# An antibody Fv against an Algoriphagus acyl carrier protein

The surface this antibody covers runs along the last helix of an Algoriphagus acyl carrier protein and onto its C-terminal tail, with an adjoining patch near the N-terminus. The light chain (LC) lies across that patch and the helix, while the heavy chain (HC) surrounds the helix's end and the tail.

Target: MDDTVQTTKEKILETIIGILKKQKRFKDFEITGKTHLDRDLKMNAVEIAKFARGMEVSFGIQITSNTMVFLRDMESLVFYIDTQIFKKITQV

Starting design: VH: EVQLVESGGGLIQPGGSLRLSCSASEFTLSKYGTTWVRQAPGKGLEWVSIILVDGGTHYADSVKGRFSISRDDSRNTLYLQMNSLRAEDTAVYYCARLQPLENENIFSVVPGIWGQGTMVTVSS VL: QSALTQPPSASGSPGQSVTISCTGTRSDGVEYSHVSWYQQHPGKAPKLIISEDSKRLSGVPARFSGSKSGNRASLTVSGLQTEDEADYYCSSRLFFTSRYVFGTGTKVTVL

Folding the sequences together gives this model.
Amino acid sequence: MDDTVQTTKEKILETIIGILKKQKRFKDFEITGKTHLDRDLKMNAVEIAKFARGMEVSFGIQITSNTMVFLRDMESLVFYIDTQIFKKITQV
Amino acid sequence: EVQLVESGGGLIQPGGSLRLSCSASEFTLSKYGTTWVRQAPGKGLEWVSIILVDGGTHYADSVKGRFSISRDDSRNTLYLQMNSLRAEDTAVYYCARLQPLENENIFSVVPGIWGQGTMVTVSS
Amino acid sequence: QSALTQPPSASGSPGQSVTISCTGTRSDGVEYSHVSWYQQHPGKAPKLIISEDSKRLSGVPARFSGSKSGNRASLTVSGLQTEDEADYYCSSRLFFTSRYVFGTGTKVTVL
């Protein structure tokens, strides 16, 4: 059993991969931080909306439709989630 | 112009206490996160403390338990209460406002507007 | 005590390029958000020049550029001018915290 401590980035990545894999099409995909939503997963608008909603609920943030258009990969989403959580407590 | 002005620095003996003030002009301090950053003579920048819009506070390990950040909304002023001062606390203390930056749907928040600093010297 | 390591100094002649690295440790569990860069002239407050790894702030000359790859960020000053002689600091927020860290600092000398 590997008892290496997971970094916070790895934990968040695991969480969003889990959210994505709630959609049947992605359940058996091998997904990493470098996996692209369009190039690799070929996600359609409905799949993107479900994924975004899952992340919004899980992290208590808002994700705009334009944001999902500009984000390329899972790693970029992890950074975005961190930033949006921090945004909530740093300005009115 | 948007401005921060620190005051309250001076010479103090080890074990003493000192309160720094940071007055904000042309913006409402409580609408932004604000932070203290210090710089020992000839040394680099060291983050000290932050107060967030929800009132939450966080501290560097080197000052936790000794320093307290606070804000007085009626005076539009940020404070740093420094207790149990040590020689290694000798530094110029800057206050800075967190600046939200949004660029092509990427959001970041960084210390963007800085005061000119106030010098604290802790010496026997 | 800084977790963001920079070279202590860098130098170049006017018109040359200088690149400053900023390297975070990966094995100690310390994780960083996007990198910002600050310029500090003697006796002055730091000035934010780059945010979000590579985005110049308004009014910052185009000769300043930033990049990031893996745990290493870089600031490049091309077309070096005498007024670029200053101390430069990288900074980042610890991932999923409200804590900031500054790099160890680099003194840039224009020869």

Binder residues carry an HC or LC label and are numbered sequentially along each chain. Unlabelled residues belong to the target. All structures and outcomes are computed predictions, unconfirmed by experiment. Each trial alters the best design so far, called the parent, and its replacements are carried forward only where stated.

## The last helix and the tail

Trial 1 combines LC R93Y and LC F95L, and predicted affinity decreases sharply. In the parent, LC R93 forms a salt bridge with D82 and touches F86, while LC F95 lies against T8, K9, V78, F79 and D82. The model cannot place the variant reliably. Losing the charge, the aromatic ring or both could be responsible.

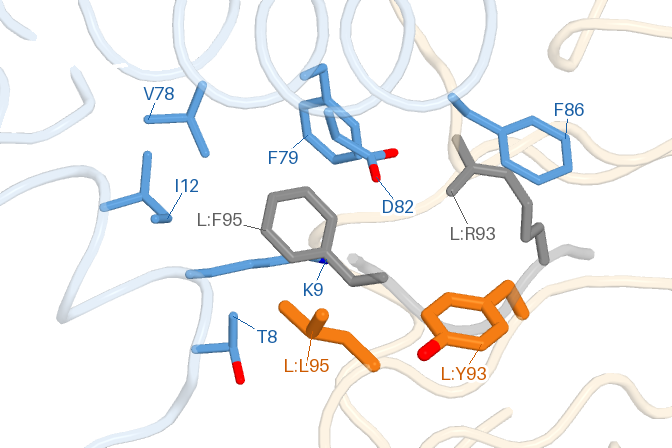
LC R93Y and LC F95L are overlaid on the parent's pose, with old side chains gray, new ones orange and target residues, including F79, D82 and F86, blue. Each close-up shows one of several predicted models, with close polar atoms joined by dashes; the discussion ignores those that don't recur across predictions.

Trial 2 makes HC F107W, which leaves predicted affinity about the same. A backbone hydrogen bond to T83 gives way to packing against Y80, and HC N105 loses contact with F70. The gain and losses may cancel.

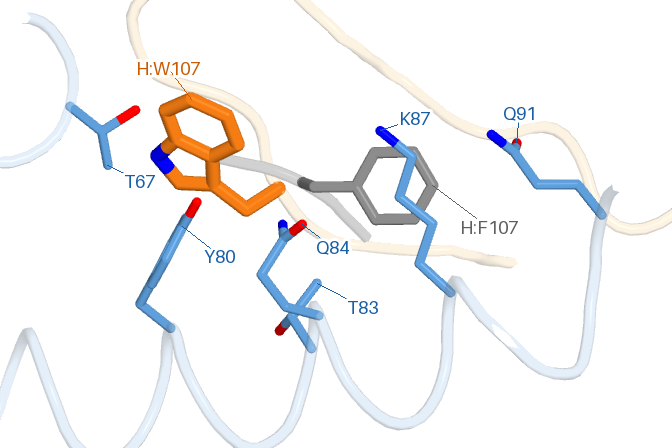
HC F107W is shown with Y80, T83, Q84 and K87.

Trial 3, HC V53T, outperforms the parent in silico and is kept. Threonine preserves valine's backbone hydrogen bond with I89 and its packing from I89 to V92, and adds a hydrogen bond to the I89 backbone. Helix ends expose unpaired backbone groups, which probably explains the value of a hydroxyl on a side chain of similar shape.

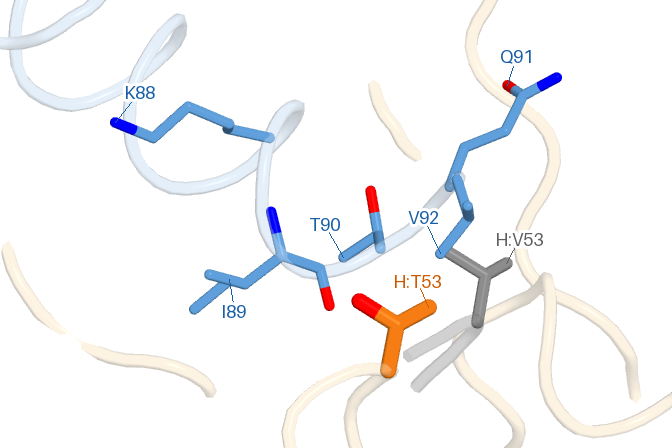
HC V53T sits beside target residues K88 through V92.

## Around F86 and T90

Trial 4 pairs HC G33D with LC Y100L. By the model, the variant is far less likely to bind, and no dependable pose emerges. HC G33 shares a backbone hydrogen bond with T90, a close approach that aspartate might crowd. Leucine also removes the LC Y100 ring that rests on F86, so the cause is not isolated.

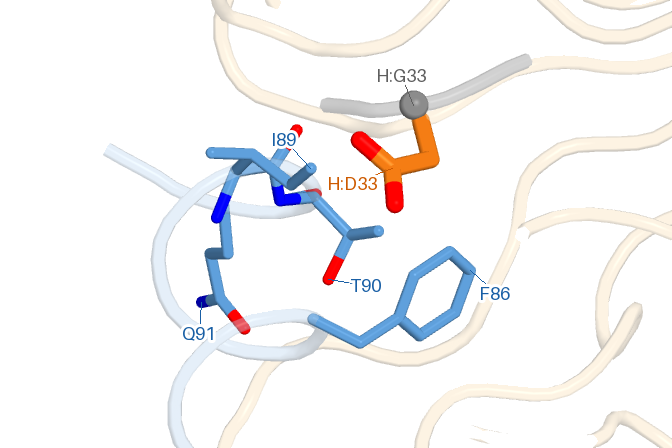
HC G33D is overlaid on the parent's pose near F86, I89, T90 and Q91.

Trial 5 introduces LC S98K and LC Y100N, which together are expected to hurt badly. In the parent, LC S98 only grazes F86, whereas LC Y100 packs against it. The variant's placement is uncertain, but charged and small polar side chains plausibly make poor neighbours for a phenyl ring.

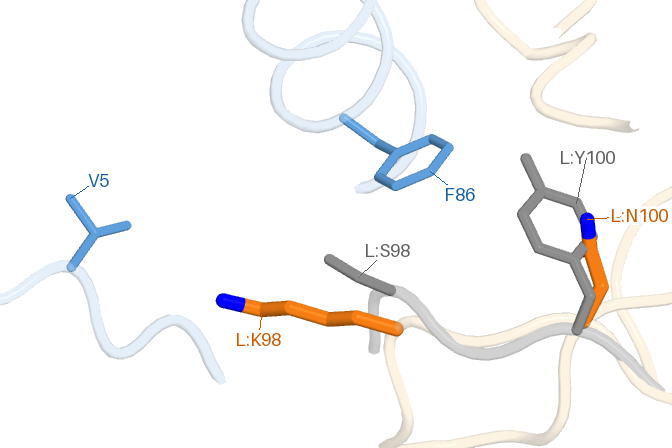
LC S98K and LC Y100N are overlaid on the parent's pose with V5 and F86.

In trial 6, HC Y32H with HC F107E greatly underperforms in silico. The original rings make only marginal contacts in this parent, HC Y32 with T90 and Q91, and HC F107 with T83. Neither replacement holds a steady contact, the pose shifts, HC L98 and HC V109 leave F86, and HC N105 leaves F70. One or both rings may help support the loops.

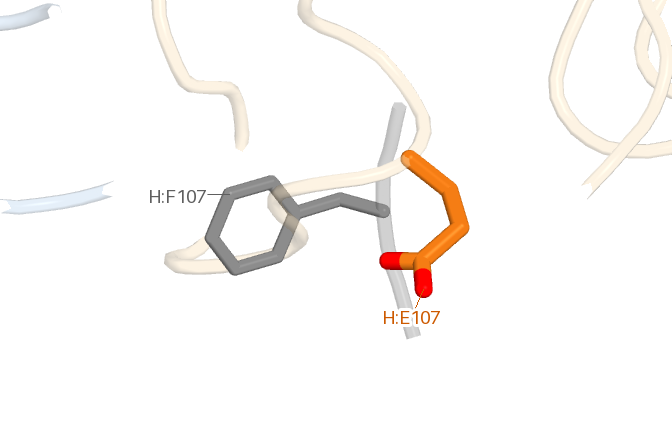
HC F107E is shown with the parent overlaid on the new pose and no target residue near enough to draw.

Trial 7 tests LC S98W, and predicted affinity decreases. Where serine brushes F86, tryptophan meets I89 in a different binding pose. This suggests that the indole does not fit the original arrangement.

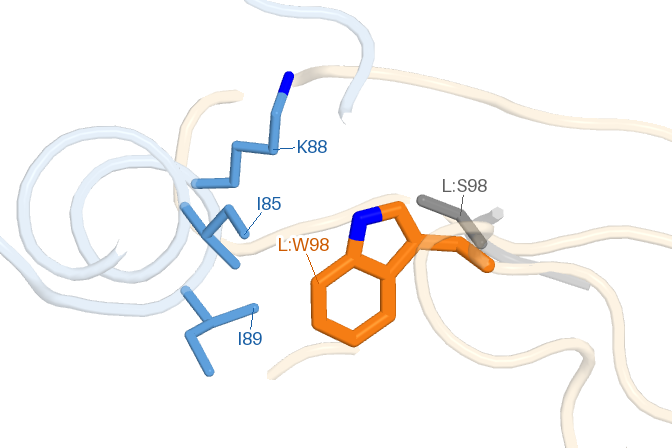
LC S98W appears near I85, K88 and I89, with the parent overlaid on the new pose.

## The heavy-chain loops at the helix's end

Trial 8 combines HC S30W and HC P100V. Predicted affinity increases, and both pass into the parent. Two glancing contacts become real packing: HC W30 lies against V92, and HC V100 meets K87 where proline only skimmed Q91. Elsewhere, HC N105 and LC R93 gain hydrogen bonds to T67 and T83, respectively, and HC I106 reaches F70. Fuller coverage probably helps, although neither replacement can take sole credit.

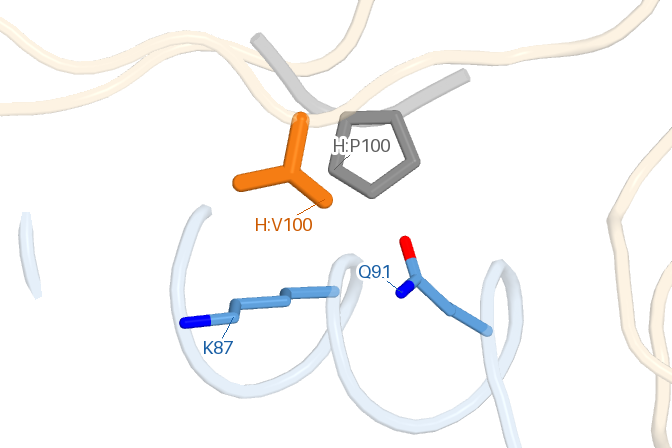
HC P100V is shown with K87 and Q91.

Trial 9, HC L52E with HC L98Y, makes binding much less likely by the model. Both leucines touch F86, with HC L52 also on I89 and HC L98 on T90. Their replacements make no lasting contact, and the pose moves. A charge against nonpolar surface, excess bulk or both may disrupt the fit.

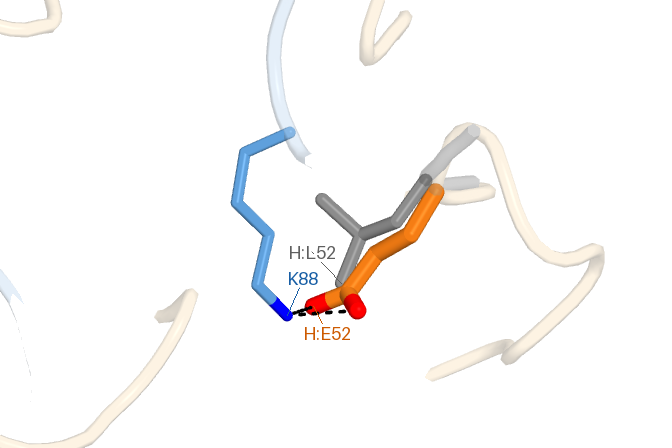
HC L52E appears near K88, with the parent overlaid on the new pose.

Trial 10 pairs HC L52F with HC I106V and underperforms in silico. HC F52 touches I89 and T90 instead of F86 and I89, and the shorter HC V106 gives up F70 and Y80. HC D54 also loses I89. Either replacement could account for the decline.

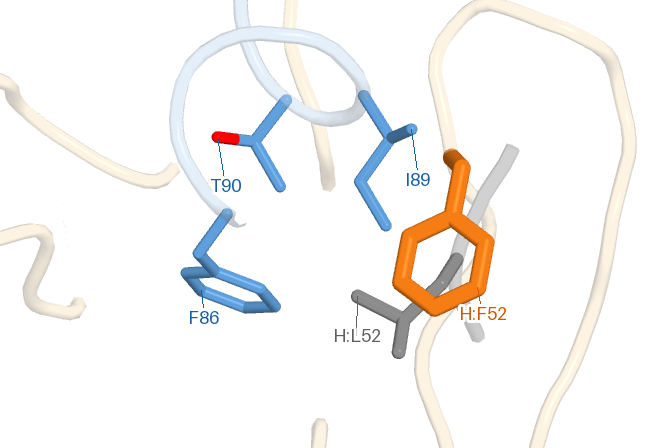
HC L52F is shown with F86, I89 and T90.

## The face between the helices and the surrounding rim

Trial 11 makes HC L98V and LC F96W, a pair that is expected to help and is carried forward. HC V98 keeps T90 but releases F86. LC W96 retains the backbone hydrogen bond to D82 and packing on T8 and I12, while exchanging V5, K9, V78 and F79 for F59, I81 and I85. Its neighbour LC F95 picks up T8 and K9. The larger ring may fill the hydrophobic space between the helices well enough to offset losses such as the LC E31 salt bridge with K9, but its effect is not isolated.

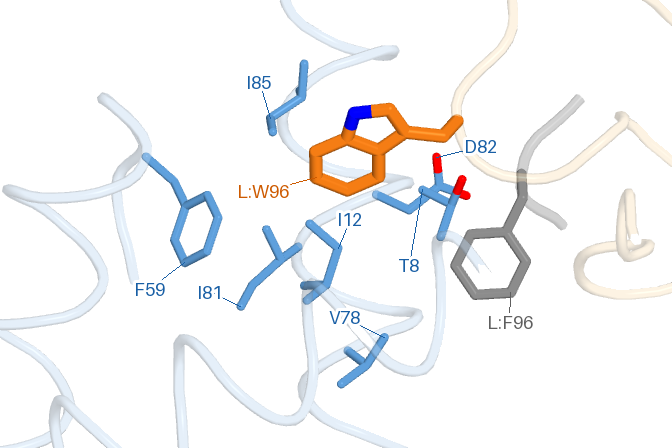
LC F96W lies among T8, I12, F59, I81, D82 and I85.

With HC E104Y and LC Y100F in trial 12, predicted affinity falls steeply. HC E104 originally just reaches F70. In the variant's different pose, HC Y104 lies on F86, while LC F100 loses that contact. The new tyrosine may compete for F86, or the missing LC hydroxyl may matter.

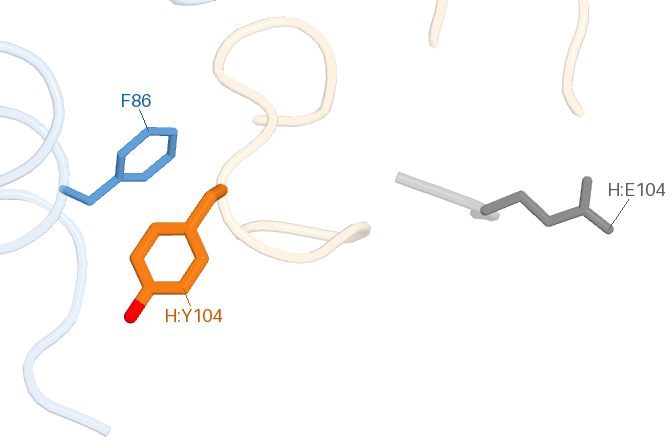
HC E104Y appears beside F86, with the parent overlaid on the new pose.

Trial 13, HC K31Y, performs much like the parent in silico. Both residues touch V92 and share a backbone hydrogen bond with it. A bond between backbones needs no particular side chain, which may explain the tolerance.

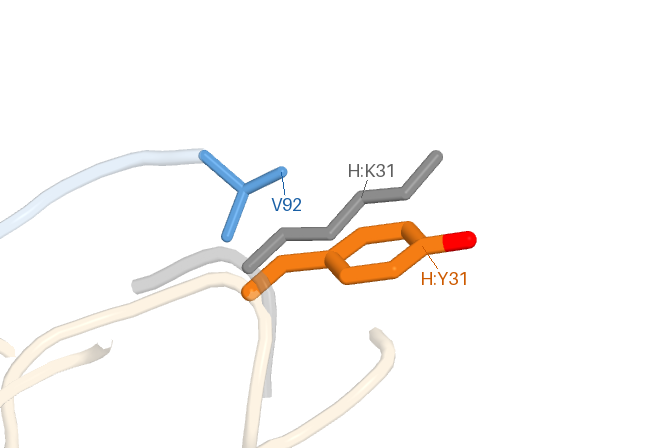
HC K31Y is shown next to V92.

Trial 14 makes HC L52F alone, and predicted affinity decreases greatly. Again F86 is exchanged for T90 and HC D54 loses I89, while LC E31 now approaches the like-charged E10. The ring therefore hurts in the model without any second replacement, perhaps because it cannot sit against F86 and I89 as leucine does.

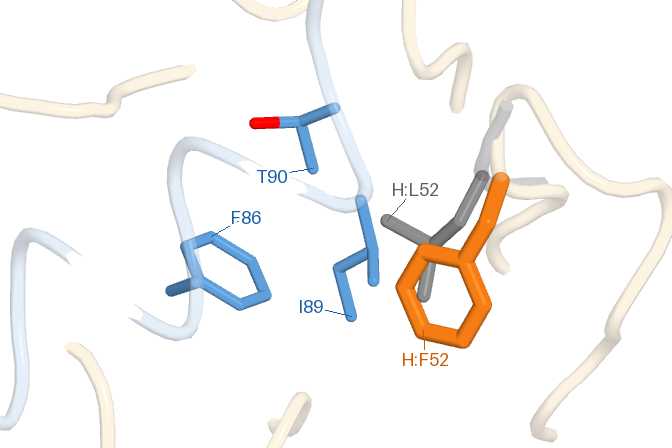
HC L52F is drawn alongside F86, I89 and T90.

Trial 15 introduces HC N105H, which is expected to make little difference. Histidine turns faint contacts with T64, N66, T67 and Y80 into packing against N66 and F70, and LC E31 regains its salt bridge with K9. The contacts do not explain the lack of benefit.

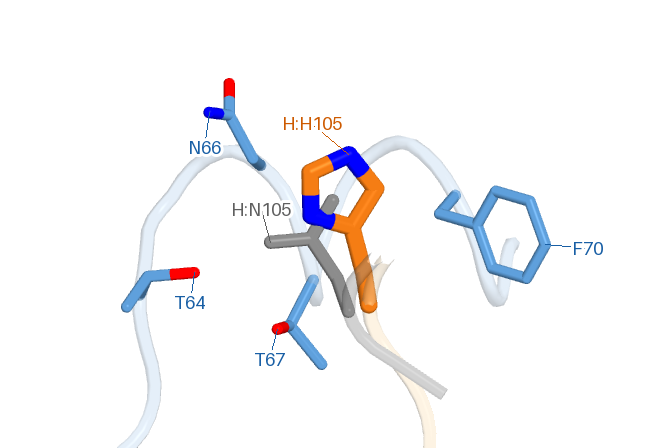
HC N105H is shown with T64, N66, T67 and F70.

## Along the last helix

Trial 16 combines HC F107N and LC Y100W, and the variant underperforms by a wide margin in silico. The HC ring's packing against Q84 and K87 is replaced by a hydrogen bond to Q84. LC W100 still touches F86, but HC L52 loses F86, HC D54 loses I89 and LC F95 loses T8. Reduced packing at one site or crowding at the other may unsettle the interface.

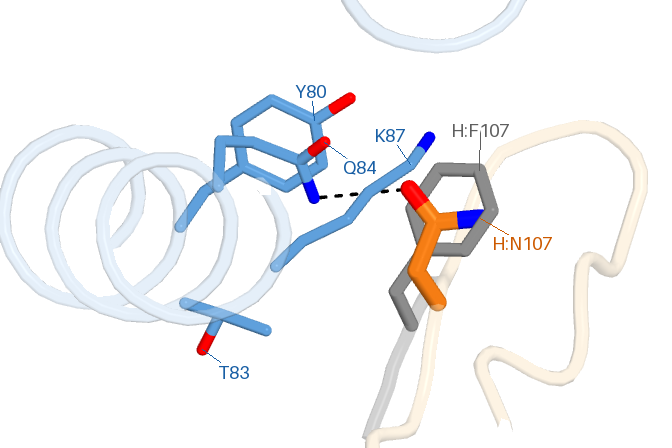
HC F107N is shown with Y80, T83, Q84 and K87.

Trial 17 pairs HC D54K with LC F95V, leaving the design far less likely to bind by the model. Lysine loses aspartate's contact with I89. Valine makes a backbone hydrogen bond to T8 but packs only against F79 and D82, whereas phenylalanine also covers T8, K9, I12 and V78. HC T53 loses its I89 packing too. Losses at either end of the interface could contribute.

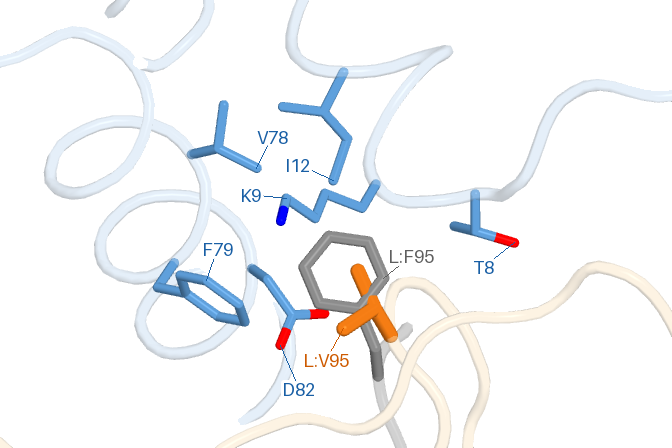
LC F95V is shown with T8, K9, I12, V78, F79 and D82.

## The whole interface

The best design comes from trial 11 and far outperforms the start in silico, with a confidently predicted interface. It carries HC S30W, HC V53T, HC L98V, HC P100V and LC F96W.

Final design: VH: EVQLVESGGGLIQPGGSLRLSCSASEFTLWKYGTTWVRQAPGKGLEWVSIILTDGGTHYADSVKGRFSISRDDSRNTLYLQMNSLRAEDTAVYYCARVQVLENENIFSVVPGIWGQGTMVTVSS VL: QSALTQPPSASGSPGQSVTISCTGTRSDGVEYSHVSWYQQHPGKAPKLIISEDSKRLSGVPARFSGSKSGNRASLTVSGLQTEDEADYYCSSRLFWTSRYVFGTGTKVTVL

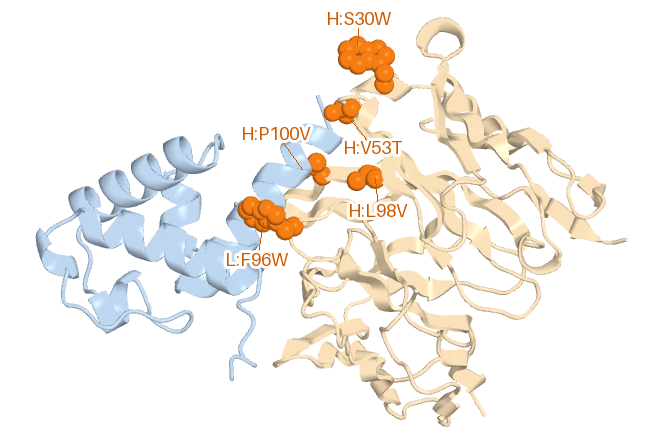
The final complex shows the target in pale blue and the binder in pale orange, with side chains that differ from the start as orange spheres.

Between the helices, the predictions favor large aromatics at LC F95 and LC W96, beside a positive LC R93 paired with D82. Around F86 and I89, they favor leucine at HC 52 and tyrosine at LC 100. Every variant lacking that tyrosine fares much worse, although each also carries a second replacement.

At the helix's end and tail, the favored design forms backbone hydrogen bonds through HC K31, HC G33 and HC T53, whose small hydroxyl-bearing side chain gives the only gain traced to a single replacement. HC W30, HC V98, HC V100 and HC V109 supply nonpolar packing, and either aromatic tried at HC 107 is tolerated.

The predictions argue against added bulk at HC 52 or LC 98. Less directly, through paired replacements, they also disfavor shrinking LC F95 or putting charged or small polar side chains in place of the nonpolar contacts along the last helix.